# Editing a minibinder against methylated-DNA--protein-cysteine methyltransferase

The target is methylated-DNA--protein-cysteine methyltransferase from Francisellaceae.

Target sequence: MLKETHQIYLAAINKGNYNTVFYTEEINTPIGNLIAIADDNYLYACFFISDSNIYAIEKLLKIYNAKISFKTNDITNQTRNQLDEYFNKELKTFSIPLQLTGTDFQKQVWHELIKIPYGETISYLEEATNIGKPSAFRAVANANGKNVLPIIIPCHRVINSNGKLGGYTGGLDKKEFLLNLECSNLIHKN

Starting binder: MTRFERIKDDVVDLLRNRAAKLSSSDNPEFSKELWSKWEKIKDAKNMEELKKGTKDFVEFIQENS

This is the structural model for those sequences.
């Protein structure tokens, strides 16, 4: 259940005139609580709960002229179920329908992230090269950090070419956990 | 602390950070009014006043950004 402080803030954003309803679900994971945000058809965000991410929801509601609801729907339930399966090592590929919100460059970066297979990593330079912009690896790293669908869009699978983790929104302990989880699921002897 | 006081403290802190981020020397009238609305939230005596003050704060941002 979303913290009452955050519910008061988000309820204050709601307007009497709106085009659509965004449903929400808090999803407990071993590395923190996520809030999933979906309409009837798509997941728009699913990220760790923080003050800055609560402010980011305001931006999303404005872009889509949406009212936020503190009720779940089929998309948020599907998201919970797949995340539960992922953390139980039972799911390697997410199939939740996504609506990406961002610049054309950001969407290009995020679509490239989706292609990185479970248990594999690439470097920031490789990611930039794969999108045809090898000189833009700093901008690629910045776009990775603005990913509002972490885990589902696997920004944790991008590391520095020297093997160091680089950055991760929410902290490097979460990135290390996710990489170790995927690695351990591919190594099932010993 | 009462439940109301804990929730109010959390809302006050959340909105202080928001006001600080949005405040700018380039728009002192906006900043002054934003902090004035935040002060009214600090003065809330019950949940109804807290929610109303929060709504007034958020609406001001939406109308002026």
């Amino acid at each position: 259940m979303l913290k009452e402080t955050h519910q008061i803030y988000l309820a204050a954003i709601n307007k009497g005139n709106y085009n659509t309803v965004f449903y929400t679900e808090e999803i407990n994971t071993p590395i923190g609580n996520l809030i999933a945000i979906a309409d009837d058809n798509y997941l728009y965000a699913c990220f760790f709960i923080s003050d800055s991410n609560i402010y980011a929801i305001e931006k999303l509601l404005k872009i889509y002229n949406a009212k936020i609801s503190f009720k779940t729907n089929d998309i948020t339930n599907q998201t919970r179920n797949q995340l539960d399966e992922y953390f139980n090592k039972e799911l390697k590929t997410f199939s939740i329908p996504l609506q990406l919100t961002g610049t054309d460059f950001q969407k290009q970066v995020w679509h490239e992230l989706i292609k990185i297979p479970y248990g594999e990593t690439i470097s920031y330079l490789e990611e930039a090269t794969n999108i045809g912009k090898p000189s833009a690896f700093r901008a690629v790293a910045n776009a990775n950090g603005k990913n509002v669908l972490p885990i589902i869009i696997p920004c944790h699978r991008v590391i520095n070419s020297n093997g160091k983790l680089g950055g991760y929104t929410g902290g490097l302990d979460k990135k290390e956990f996710l990489l170790n989880l995927e690695c351990s699921n591919l190594i099932h002897k010993n | 602390m009462t439940r109301f006081e804990r929730i109010k403290d959390d809302v006050v802190d959340l909105l202080r950070n928001r006001a600080a981020k949005l405040s700018s020397s380039d728009n002192p009238e906006f900043s002054k009014e934003l902090w004035s609305k935040w002060e009214k939230i600090k003065d809330a005596k019950n949940m109804e006043e807290l929610k109303k003050g929060t709504k007034d704060f958020v609406e001001f941002i939406q109308e002026n950004s």

Every structure and outcome here is a computed prediction, not a laboratory measurement.

## Arg3Glu, Ile7Leu and Lys55Phe

Problem: How does the starting binder respond to Arg3Glu and Ile7Leu in helix 1, plus Lys55Phe in helix 3?

Solution: The mutant is predicted to destabilize the complex greatly, and no reliable binding arrangement emerges. Originally, Arg3 forms a salt bridge with target Glu4, Ile7 rests against that glutamate, and Lys55 hydrogen-bonds to the backbone of target Asn14. Glutamate may repel Glu4, and phenylalanine's ring cannot replace lysine's hydrogen bond, but neither effect is isolated.

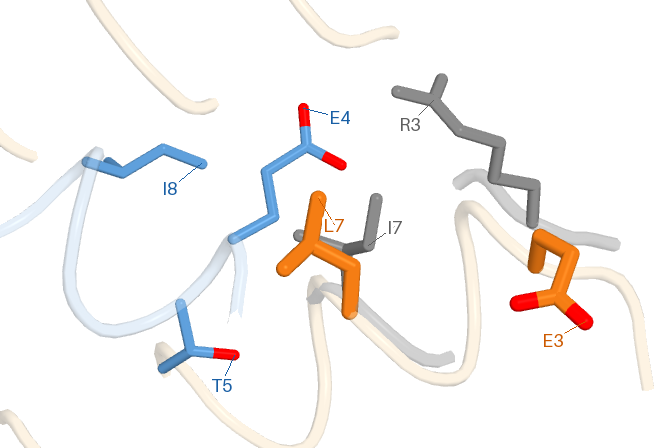
Ile7Leu and Arg3Glu near target Glu4, Thr5 and Ile8, with old side chains gray, new ones orange and target residues blue. Throughout, dashed lines are the polar contacts of just the one model drawn; the text counts only contacts that most of the models share.

## Arg3Tyr, Ile7Leu and Leu50Asp

Problem: What happens when Arg3Tyr and Ile7Leu accompany Leu50Asp in helix 3?

Solution: Severe destabilization is predicted, with the binder's placement uncertain. Tyrosine lacks the charge to pair with target Glu4. Leu50 only grazes target Ile8, so aspartate might instead disturb the binder's own fold.

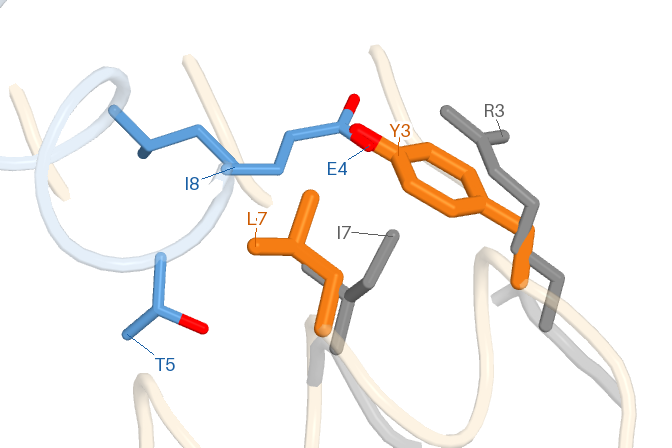
Ile7Leu and Arg3Tyr overlaid on the earlier pose, beside target Glu4, Thr5 and Ile8.

## Arg3Leu

Problem: What does Arg3Leu do alone?

Solution: It is predicted to destabilize the complex. The salt bridge to target Glu4 disappears and leucine finds no lasting partner, although binder Gln62 now leans on target Lys15. The charge pair appears worth having, so the starting binder remains the best design so far.

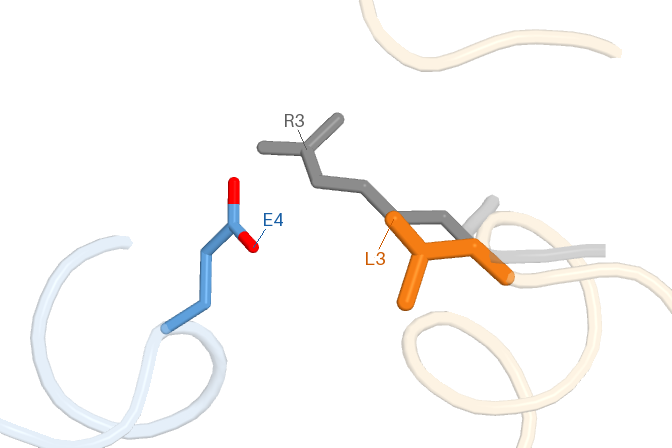
Arg3Leu beside target Glu4.

## Asn17Thr, Arg18Tyr and Lys51Phe

Problem: How do Asn17Thr and Arg18Tyr in helix 1 fare with Lys51Phe in helix 3?

Solution: They are predicted to destabilize the complex sharply, leaving no trustworthy model. Before the edits, Asn17 skims target Asp51 and Tyr55, and Lys51 lies against target Ile8. Arg18 does more, hydrogen-bonding to target Tyr9, packing against Tyr55 and pairing with Glu58. Its lost charge is a plausible, unproven cause.

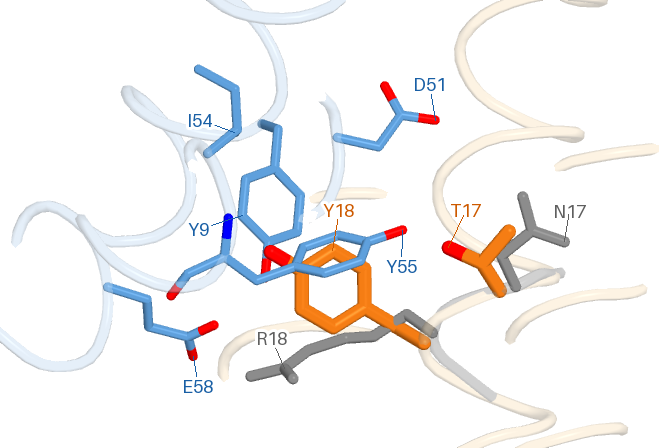
Arg18Tyr and Asn17Thr overlaid on the earlier pose, near target Tyr9, Asp51, Tyr55 and Glu58.

## Ile7Leu, Leu14Arg and Thr54Asp

Problem: What follows from Ile7Leu and Leu14Arg in helix 1, with Thr54Asp in helix 3?

Solution: A large predicted destabilization follows, and the binder has no dependable position. Leu14 normally nestles among target Tyr9, Asp51 and Tyr55, while Thr54 meets target Ile8. Burying charges against those rings and that hydrocarbon side chain is probably costly.

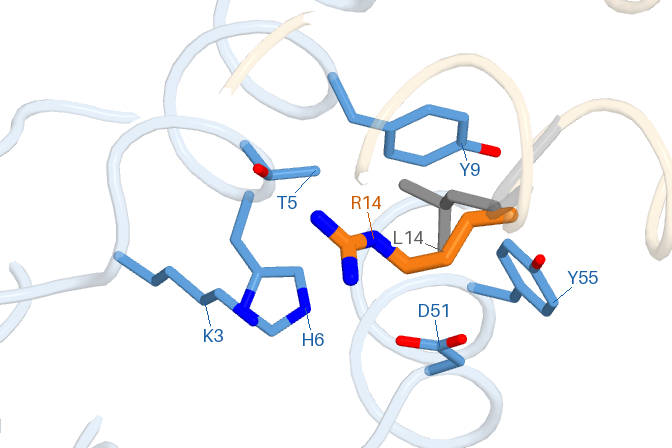
Leu14Arg overlaid on the earlier pose, among target Thr5, His6, Tyr9, Asp51 and Tyr55.

## Leu14Phe, Phe60Tyr and Ser65Thr

Problem: How does Leu14Phe fare with Phe60Tyr in helix 3 and Ser65Thr at the binder's tail?

Solution: This mutant is predicted to stabilize the complex and becomes the best design so far. Phe14 keeps leucine's partners and also reaches target Thr5, His6 and Ile54, suggesting that the ring fills the site better. Thr65 makes a backbone hydrogen bond with target Lys62, which serine only brushed, and binder Arg18 gains one with target Tyr55. Position 60 stays off the interface. The edits' separate shares are unknown.

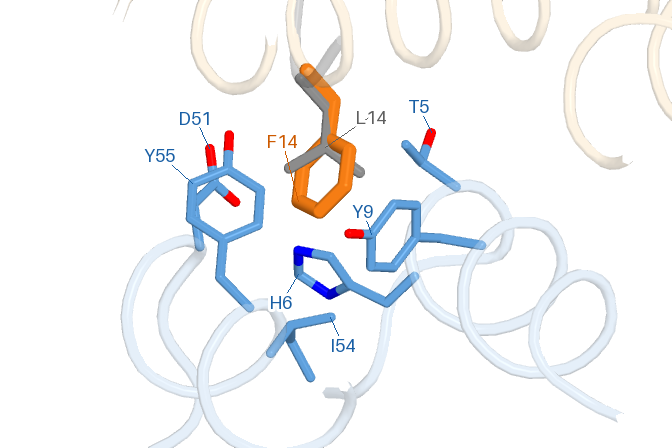
Leu14Phe among target Thr5, His6, Tyr9, Asp51, Ile54 and Tyr55.

## Val11Thr

Problem: What does Val11Thr, in helix 1, do to the best design so far?

Solution: Stabilization is predicted, and the edit is kept. Valine simply packs against target Thr5, whereas the similarly shaped threonine brings a hydroxyl and hydrogen-bonds with it, including through the backbone. This polar match apparently outweighs looser packing of binder Asp10 on Thr5 and the loss of backbone hydrogen bonds linking Phe14 and Arg18 to target Tyr55.

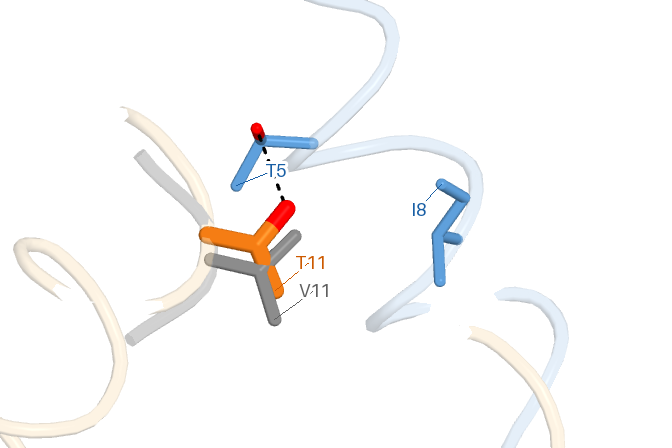
Val11Thr beside target Thr5 and Ile8.

## Arg3Met, Phe14Asp and Leu15Phe

Problem: What comes of combining Arg3Met, Phe14Asp and Leu15Phe in helix 1?

Solution: The complex is predicted to be far less stable, with no credible docked structure. Methionine forfeits the charge pair with target Glu4, aspartate replaces a well-packed ring with a negative charge near target Asp51, and phenylalanine adds bulk where Leu15 meets target Tyr9. Any of these could contribute.

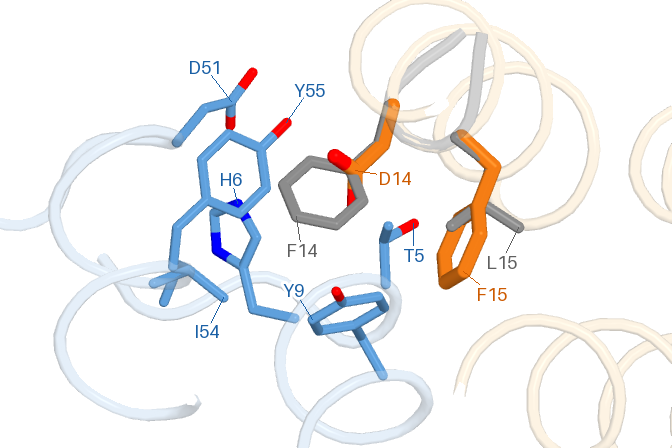
Phe14Asp and Leu15Phe overlaid on the earlier pose, near target Tyr9, Asp51 and Tyr55.

## Arg3His, Asp10Phe and Thr54Val

Problem: What is the effect of Arg3His and Asp10Phe in helix 1, with Thr54Val in helix 3?

Solution: Together they are predicted to destabilize the complex heavily. His3 offers target Glu4 a hydrogen bond in place of the salt bridge, and binder Thr11 loses its backbone hydrogen bond with target Thr5. Phe10, like aspartate, stays marginal. Val54 extends its packing from target Ile8 to Tyr9, but that apparently cannot offset the losses.

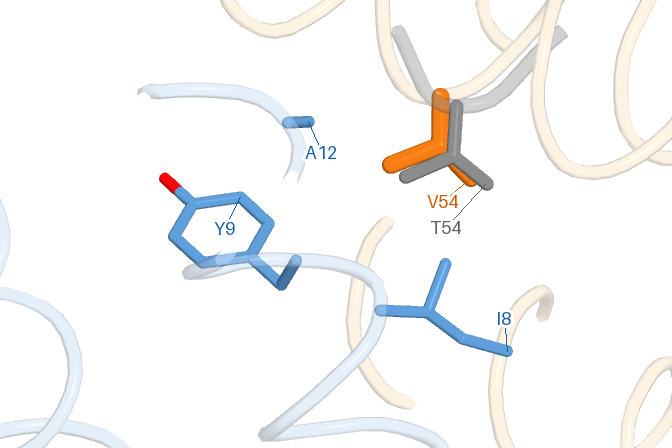
Thr54Val beside target Ile8, Tyr9 and Ala12.

## Ile7Val, Asp10Glu and Leu15Met

Problem: How do the helix 1 edits Ile7Val, Asp10Glu and Leu15Met perform?

Solution: They are predicted to stabilize the complex greatly, giving a new best design so far. Val7 still meets target Glu4, Met15 still meets target Tyr9, and Glu10 only skims target Lys3 and Thr5. Elsewhere, binder Phe14 regains its backbone hydrogen bond with target Tyr55, and binder Lys55 now packs against target Ala12 and hydrogen-bonds to its backbone. The helices may seat better, but the edited residues' own contacts do not explain the gain.

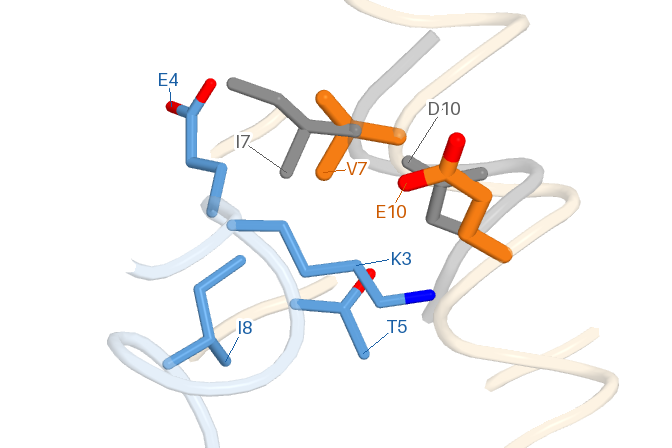
Ile7Val and Asp10Glu near target Lys3, Glu4, Thr5 and Ile8.

## Phe14Trp, Arg18Tyr and Gln62Trp

Problem: What do Phe14Trp and Arg18Tyr do alongside Gln62Trp in helix 3?

Solution: The prediction is strong destabilization. Trp14 loses phenylalanine's contact with target Tyr55. Tyr18 hydrogen-bonds to target Glu58 without a salt bridge and lets go of Tyr9. Trp62 adds packing on target Leu61 and Lys62 but surrenders glutamine's hydrogen bond to the Ile13 backbone. Binder Thr11 also loses its hydrogen bonds and Met15 its packing, suggesting that the bulky rings displace helix 1.

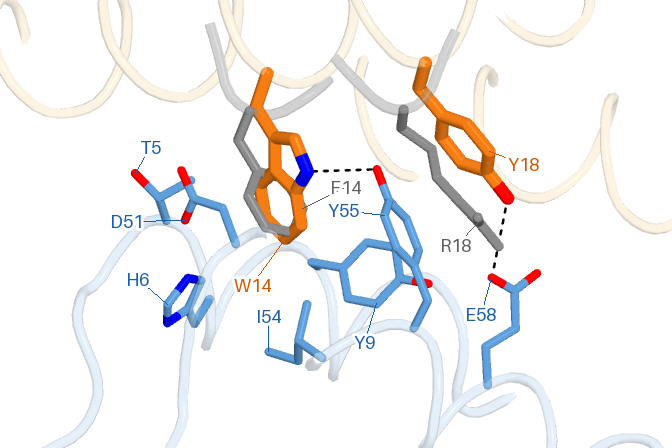
Phe14Trp and Arg18Tyr near target Tyr9, Asp51, Tyr55 and Glu58.

## Lys55Leu

Problem: What does the binder's Lys55Leu edit do alone?

Solution: This one edit is predicted to destabilize the complex severely. Leucine packs against target Ala12 and Lys15 but cannot reproduce lysine's hydrogen bonds to the Ala12 and Asn14 backbone. Binder Gln62 also loses hold of target Ile13 and Lys15. Lysine's amino group probably anchors helix 3 where the target helix ends, which also fits the earlier Lys55Phe mutant.

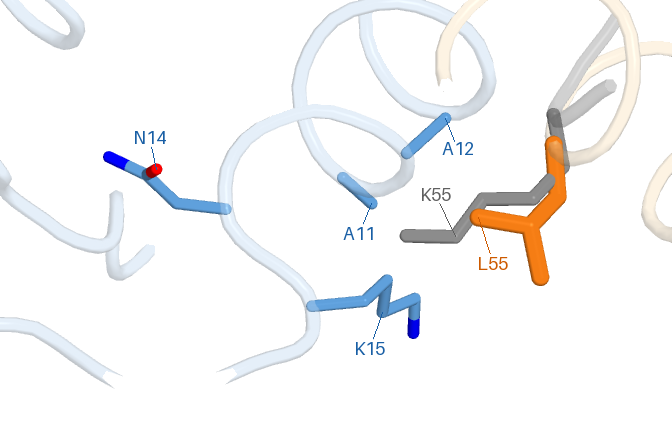
Lys55Leu beside target Ala11, Ala12, Asn14 and Lys15.

## Lys21Leu, Leu50Phe and Thr65Ile

Problem: How does Lys21Leu in helix 1 fare with Leu50Phe and Thr65Ile?

Solution: A steep fall in stability is predicted. Leu21 keeps lysine's packing against target Tyr55 but drops its hydrogen bond to Ser52. Ile65 loses the backbone hydrogen bond with target Lys62, though binder Gln62 gains one. Phe50 remains peripheral, while binder Lys51 and Lys55 release target Ile8 and Ala12, respectively. These scattered losses may add up.

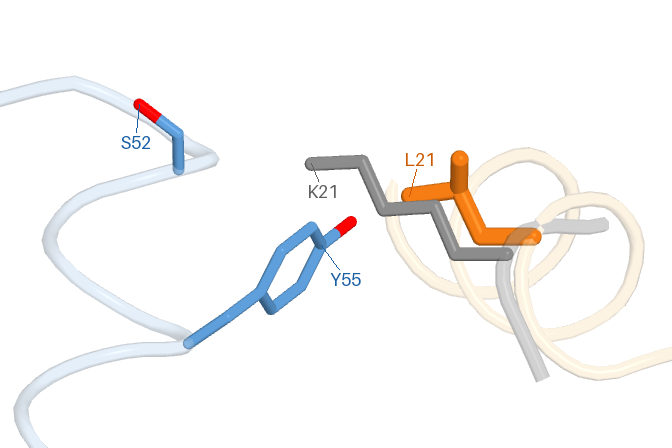
Lys21Leu beside target Ser52 and Tyr55.

## Glu10Met, Arg18Met and Leu50Phe

Problem: What results from Glu10Met, Arg18Met and Leu50Phe?

Solution: This mutant is predicted to destabilize the complex greatly and yields no convincing pose. Glu10 and Leu50 hardly meet the target, so suspicion falls on position 18. Methionine has neither arginine's charge for target Glu58 nor its hydrogen-bond donors for Tyr9, although this edit is not tested alone.

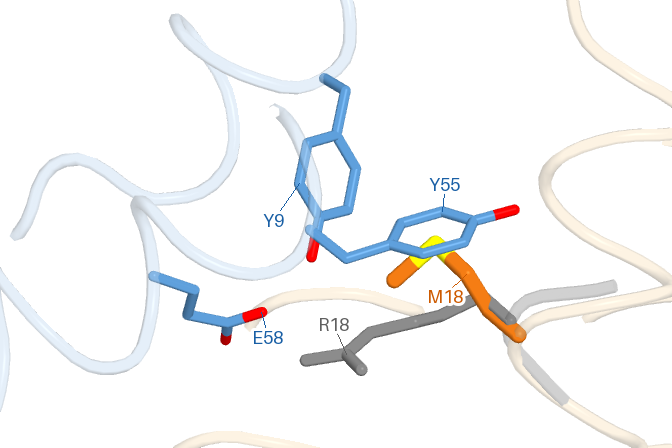
Arg18Met overlaid on the earlier pose, near target Tyr9, Tyr55 and Glu58.

## Phe14Asn

Problem: What does Phe14Asn do alone?

Solution: Major destabilization is predicted, and the binder can no longer be placed with confidence. A small polar amide probably cannot fill the space between target Tyr9, Ile54 and Tyr55. The arginine and aspartate mutants likewise suggest that this site prefers a hydrophobic occupant.

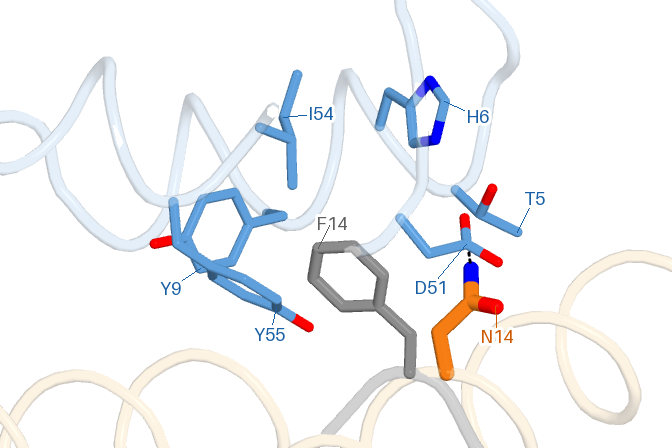
Phe14Asn among target Thr5, His6, Tyr9, Asp51, Ile54 and Tyr55.

## What the target wants

The best design overall carries Ile7Val, Asp10Glu, Val11Thr, Leu14Phe, Leu15Met, Phe60Tyr and Ser65Thr. Its interface is confidently modelled, and the complex is predicted to be far more stable than at the start.

Final binder: MTRFERVKDETVDFMRNRAAKLSSSDNPEFSKELWSKWEKIKDAKNMEELKKGTKDFVEYIQENT

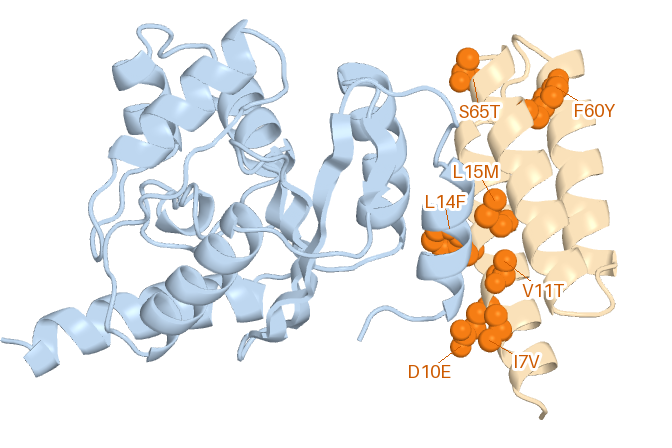
The whole final complex, with the target pale blue, the binder pale orange and side chains that differ from the start as orange spheres.

The predictions favor phenylalanine at binder position 14, among the target's Tyr9, Ile54 and Tyr55, surrounded by well-matched polar groups. Single edits support Arg3 for target Glu4, Thr11 for target Thr5, and Lys55 for the target backbone at Ala12 and Asn14. Combined edits suggest keeping Arg18 for target Glu58 and Tyr9, and the hydrogen bonds of Lys21, Gln62 and Thr65. Binder Val7, Met15, Lys51, Thr54 and Val58 complete the packing along the target helix from Glu4 to Ile13.

The predictions disfavor polar or charged residues at position 14 and, less certainly, tryptophan. They also discourage trading the charges at positions 3, 18 and 55 for uncharged side chains, even where new packing appears.